The target was a STAS/SEC14 domain-containing protein from Flavobacteriaceae.

Target sequence: MLTPSIHTTYLKEVLLDFGKIHIYNNFMLAEINEEIVLDMEKCAQIVNISEIYFRHKNFAYITLRRNSYSVDPIIYLEVSHIKNLKAFAIVSSKETDYYNIKIEKHFLQKPLEIFQTVPEAIAWVETIL

Starting nanobody, numbered sequentially along the chain: QVQLQESGGGLVQAGGSLRLSCAASGNDFRIGFMGWYRQAPGKERELVAGISRGGYPYYADSVKGRFTISRDNAKNTVYLQMNSLKPEDTAVYYCAVAAYPLGNRYSLYLYWGQGTQVTVSS

All structures and outcomes here were computed rather than measured, with each effect drawn from a comparison of predicted interfaces.

The first candidate carried G50R, and its predicted hold on the target was far looser than that of the starting design. The binder's G50, in CDR2, had only grazed the target's I74. With arginine there, no reliable bound arrangement emerged, so there were no new contacts to inspect. A long, charged side chain probably could not fit where glycine had sat against a hydrophobic surface. G50 stayed.

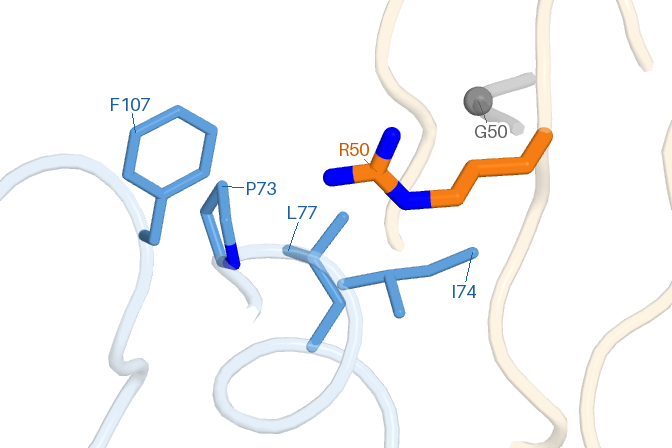
G50R near the target's P73, I74, L77 and F107, with the old side chain in gray, the new one in orange and target residues in blue. Throughout, dashed lines are the polar contacts of just the one model drawn; the description keeps to bonds found in a majority of the models.

What P57T+R105G did was boost predicted binding. In CDR2, threonine brushed the target's I74 and E78 just as proline had, while in CDR3, glycine gave up arginine's faint contact with the target's E35 and S70. Elsewhere, the binder's A98 settled against the target's P73 and F107, and its Y100 against S70, although its S52 eased away from I74. CDR3 may have seated better, but neither replacement could be credited alone. The pair became part of the best design so far.

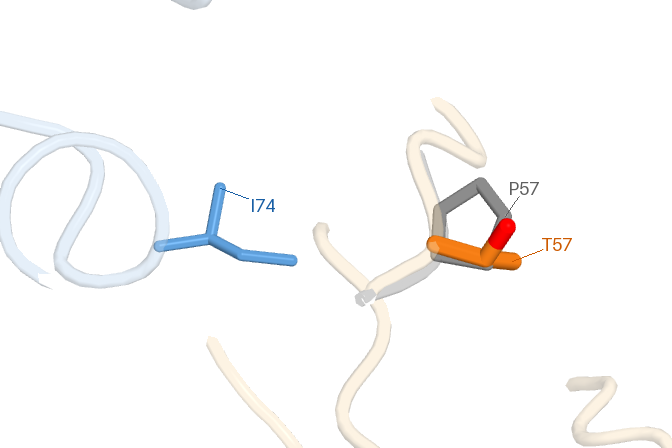
P57T beside the target's I74.

Predicted affinity following A98I turned out lower. At this CDR3 position, isoleucine met the same target residues as alanine, P73 and F107. The binder's Y106 gained contact with the target's T96, but its framework Y37 lost both its hydrogen bond and its packing with H106, and its Y100 slipped off S70. The extra bulk seemed to push neighboring residues out of place, so alanine was kept.

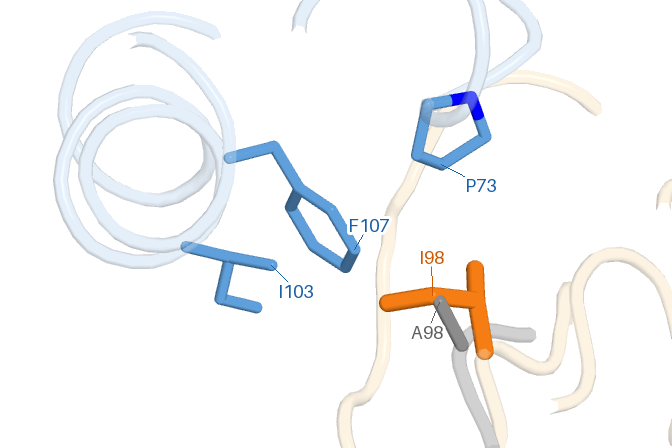
A98I with the target's P73, I103 and F107.

The Y56N replacement compromised predicted affinity for the target. The binder's Y56, in CDR2, had lain against the target's M40, I74 and E78 and hydrogen-bonded to E78. Asparagine reached only M40, and the binder's Y58 also lost touch with E78. Tyrosine likely suited this spot because its ring could cover hydrophobic side chains while its hydroxyl reached an acidic one. The replacement was dropped.

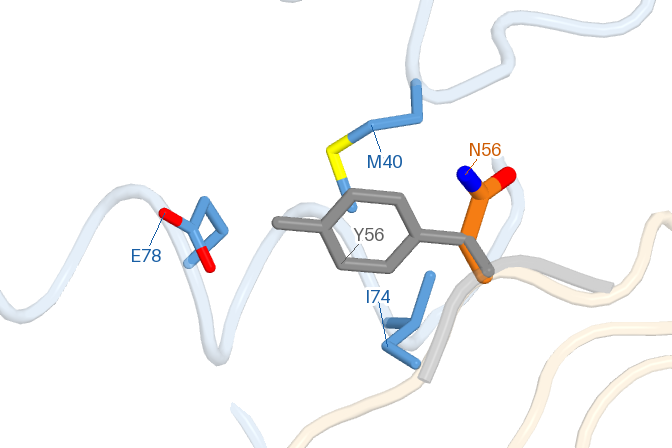
Y56N with the target's M40, I74 and E78.

With P101S, the modelled association with the target seemed to improve. Neither proline nor serine made a lasting target contact from this CDR3 position. However, the binder's neighboring Y100 now rested against the target's V71, and its R30 against V37, while its F33 lost L77 and its Y58 lost H81. Removing proline's backbone constraint may have let the loop settle, though such a mixed exchange of contacts did not fully explain the gain. P101S was carried forward.

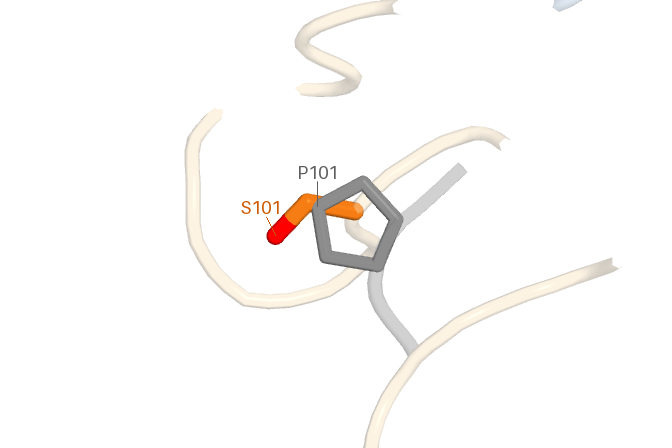
P101S, with no target residue close enough to be drawn.

When L108V was introduced into the best design so far, predicted binding declined sharply. Like leucine, valine at this CDR3 position touched the target's N100 and I103 and made a backbone hydrogen bond to N100. The losses came nearby, as the binder's A98 left the target's P73 and F107, and its Y100 left V71. A shorter side chain that branches close to the backbone may have supported the loop less well. Leucine stayed.

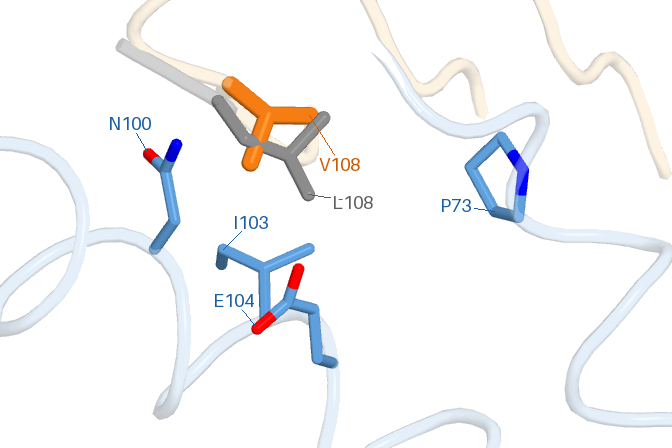
L108V among the target's P73, N100, I103 and E104.

Judged against the best design so far, the Y58K variant's predicted grip was neither firmer nor looser. Lysine preserved this CDR2 position's contacts with the target's I74, L77 and E78, and added a salt bridge to E78 and a hydrogen bond to H81. Smaller gains and losses appeared elsewhere. An exposed salt bridge often earns little, since both charges must give up water to form it, and that may have applied here. Y58K was not adopted.

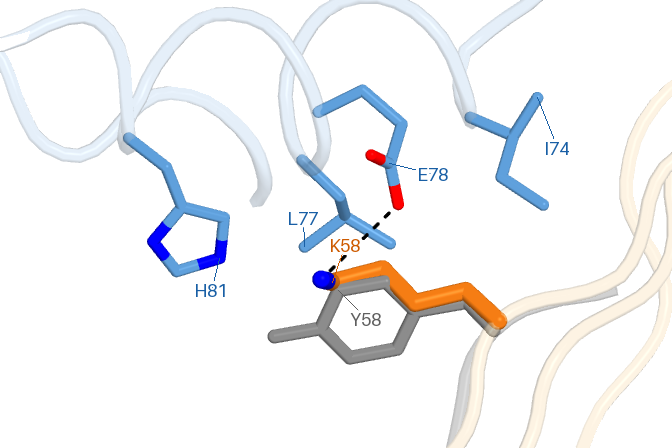
Y58K with the target's I74, L77, E78 and H81.

N104S left predicted binding essentially as it was. The binder's N104, in CDR3, had only skimmed the target's T96, and serine had no consistent partner. The binder's Y58 regained contact with the target's H81, to no clear benefit. Asparagine apparently had little to lose at this position, and the design went on unchanged.

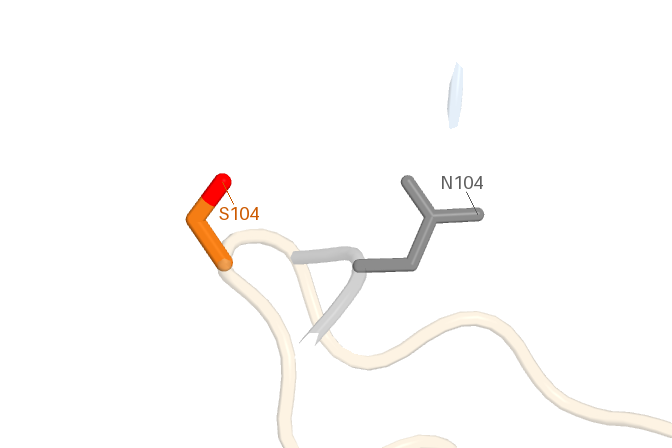
N104S, with the old binder laid onto the new pose and no target residue near enough to be drawn.

After Y100R, computed affinity came out much lower. The binder's Y100, in CDR3, had nestled against the target's S70 and V71 and hydrogen-bonded to the V71 backbone. Arginine kept that bond and the S70 contact but no longer packed against V71. The binder's R30 also lost the target's V37 and S70, and its A98 lost P73. The hydrogen bond alone was evidently not enough, which suggested that the flat ring helped organize this patch. Tyrosine remained.

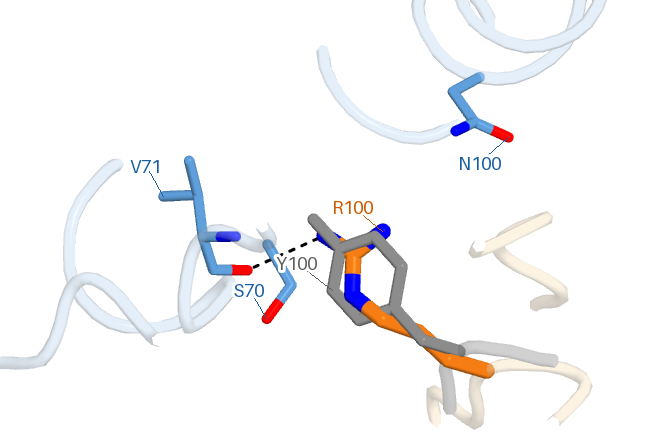
Y100R beside the target's S70, V71 and N100.

L110S weakened the binder's predicted affinity. Leucine, late in CDR3, had leaned on the target's I103 and H106, whereas serine scarcely reached I103. The binder's framework W112 came away from H106 too. A small polar side chain probably left this stretch of target helix poorly covered, and the candidate was set aside.

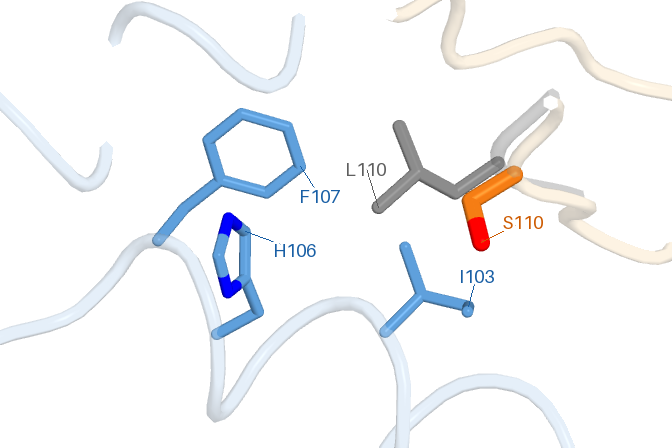
L110S with the target's I103, H106 and F107.

With N104Y, the predicted association appeared to hold. Tyrosine gave up asparagine's glancing contact with the target's T96 and found no stable partner of its own. The binder's G105 gained a backbone hydrogen bond to T96, its F33 returned to the target's L77, and its Y58 bonded to H81, all without shifting the outcome. Since small serine and large tyrosine fared alike, this side chain seemed to matter little. N104 was retained.

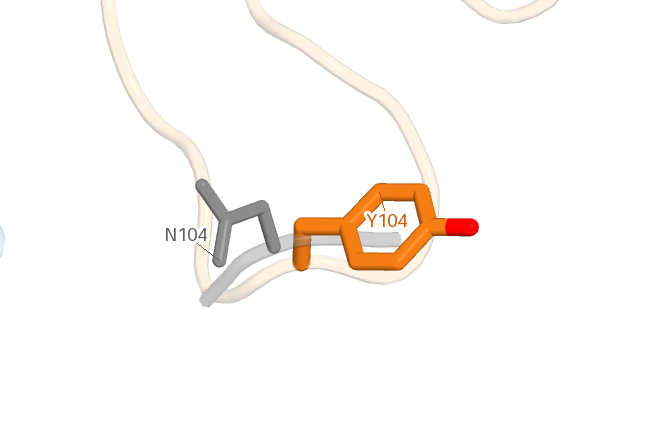
N104Y, with no target residue within drawing range.

When S52R+Y56H went into the best design so far, predicted binding fell steeply. In CDR2, S52 had sat lightly against the target's D72 and I74, while Y56 had covered M40, I74 and E78 and bonded to E78. The candidate yielded no dependable model of the complex. Arginine might have crowded the interface, and histidine might have fallen short of tyrosine's reach, but their effects could not be separated. Neither was kept.

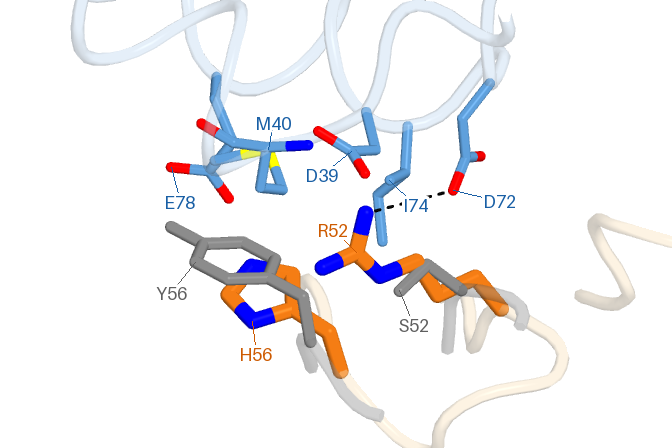
S52R+Y56H near the target's D39, M40, D72, I74 and E78.

Compared with the best design so far, the G32D variant had a firmer predicted hold. Glycine, in CDR1, had made only a passing contact with the target's D72. Aspartate put a negative charge close to that acidic residue, which would ordinarily be unfavorable, so the local contact did not explain the result. Elsewhere, the binder's F33 regained the target's L77, and its Y58 recovered packing and a hydrogen bond with H81. Replacing a flexible glycine may have steadied CDR1. G32D was carried forward.

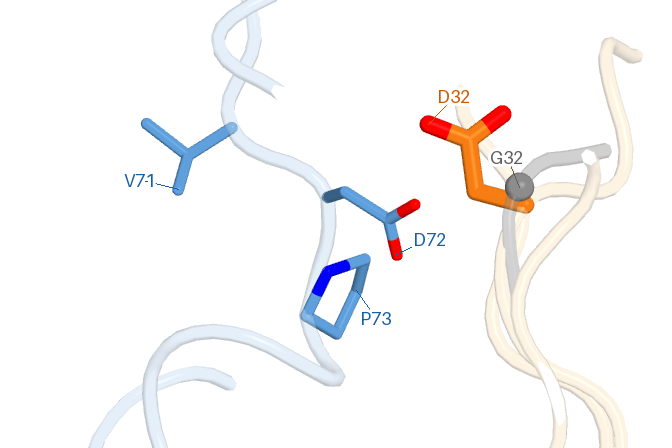
G32D beside the target's V71, D72 and P73.

T57V, in effect, left computed binding where it stood. The binder's threonine had lightly brushed the target's I74 and E78, and the similarly shaped valine brushed only I74. Exchanging a hydroxyl for a methyl group seemed unimportant at this fringe of CDR2, and threonine stayed.

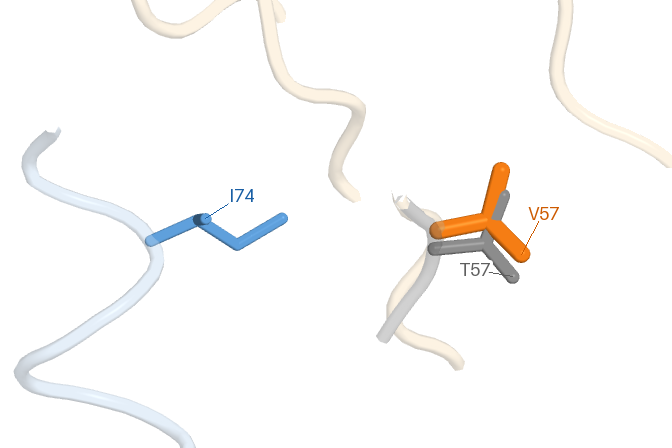
T57V next to the target's I74.

Affinity following S52M was predicted to be far lower. The binder's serine had rested against the target's I74, and methionine extended that contact to D72 and P73. Yet the binder's R30 lost the target's V37, its F33 lost L77, and its Y58 lost packing with H81. The larger side chain probably acted as a wedge, touching more of the target itself while prying other residues away. It was discarded.

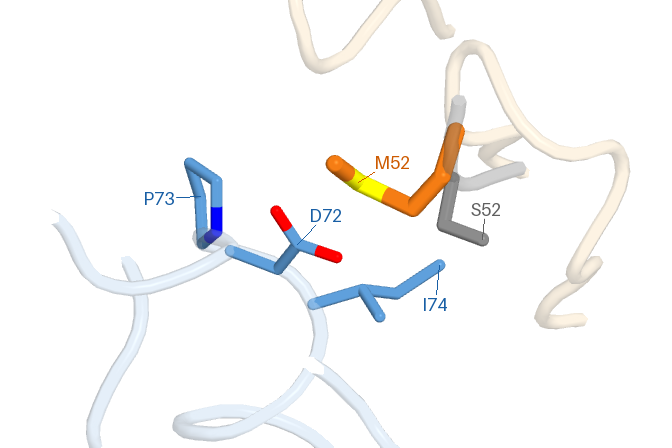
S52M against the target's D72, P73 and I74.

The S52D+Y106F pair reduced modelled affinity. Aspartate kept serine's contact with the target's I74 but brought a like charge near D72. In CDR3, phenylalanine preserved tyrosine's contacts with the target's S68, Y69 and S70 and its backbone bond to N100, and added E35. The binder's R30 lost the target's V37, and its Y37 lost H106. Repulsion was a possible cause, though D32 had been tolerated near the same target residue, and the missing tyrosine hydroxyl could also have mattered. Both replacements were dropped.

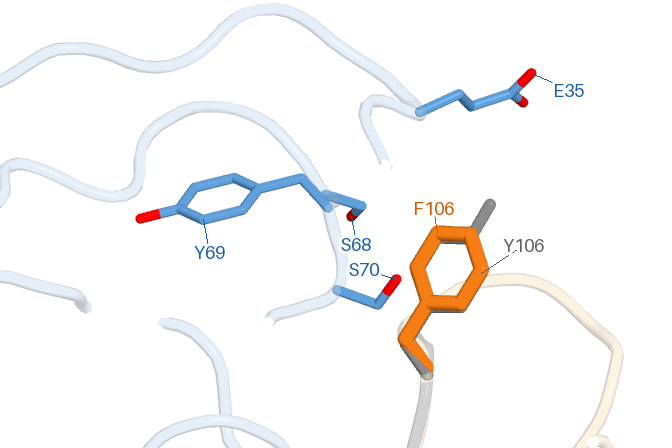
Y106F with the target's E35, S68, Y69 and S70.

With Y58T, predicted association seemed to stay level. The binder's tyrosine had spanned the target's I74, L77, E78 and H81, with a hydrogen bond to H81. Threonine lay against I74 and hydrogen-bonded to E78 instead. Together with the lysine result, this suggested that the ring was dispensable despite its broad contact, at least when the substitute could interact with E78. With no gain, Y58 stayed.

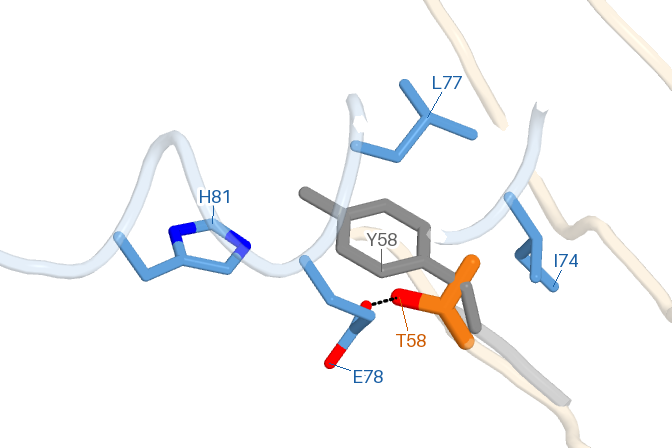
Y58T with the target's I74, L77, E78 and H81.

Once R30F+L108T was introduced, predicted binding dropped heavily. In CDR1, arginine had touched the target's V37 and hydrogen-bonded to S70, while phenylalanine found no lasting contact. In CDR3, threonine lost leucine's backbone bond to the target's N100 and only grazed S70, V71, N100 and I103. The binder's F33 and Y58 lost contacts as well. The result echoed L108V, another short, branched substitute, but R30F could have shared the blame. Neither was adopted.

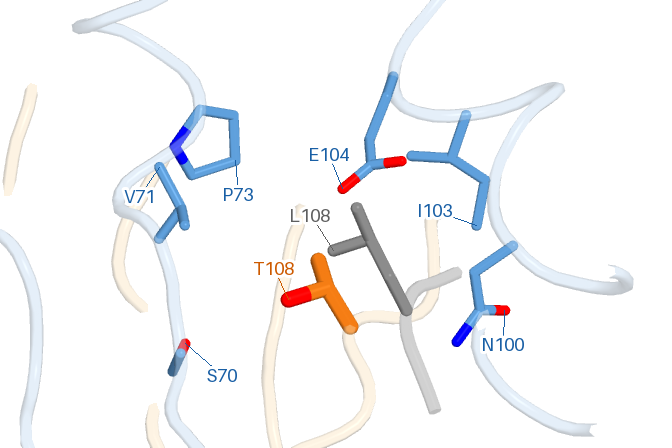
L108T among the target's S70, V71, P73, N100, I103 and E104.

The best design overall was therefore the one reached with G32D, carrying G32D+P57T+P101S+R105G. Its interface was modelled with confidence, and it was predicted to bind far better than the starting nanobody.

Final sequence: QVQLQESGGGLVQAGGSLRLSCAASGNDFRIDFMGWYRQAPGKERELVAGISRGGYTYYADSVKGRFTISRDNAKNTVYLQMNSLKPEDTAVYYCAVAAYSLGNGYSLYLYWGQGTQVTVSS

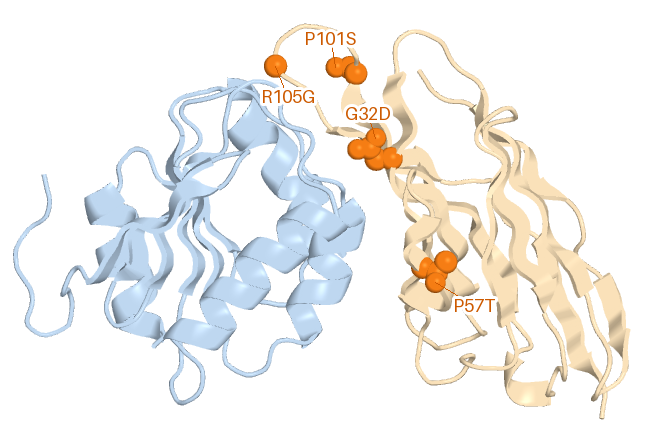
The whole final complex, with the target in pale blue, the binder in pale orange and side chains that differ from the start as orange spheres.

Taken together, the predictions favored a binder that covered the target's hydrophobic helical surface and gripped the adjoining loop. The binder's Y56 supplied a ring against the target's M40 and I74 and a hydrogen bond to E78, and its Y100 both packed and hydrogen-bonded at V71. Leucine was preferred at binder positions 108 and 110, against the target's N100, I103, H106 and F107. The binder's F33 also covered the hydrophobic patch, its Y106 and R30 met the loop around the target's S70, and its framework Y37 and W112 met H106, though none of these was tested alone.

The predictions also favored small residues where space appeared tight: glycine at binder position 50, serine at 52 and alanine at 98. Positions 57, 58 and 104 tolerated the alternatives tried. The gains came from marginal positions, with aspartate at 32, serine at 101, and threonine at 57 together with glycine at 105, apparently by helping other residues settle. The changes to avoid were adding bulk at the tight positions, shortening the leucines and giving up the tyrosine rings at 56 and 100, and an extra contact or salt bridge was not in itself a sign of stronger predicted binding.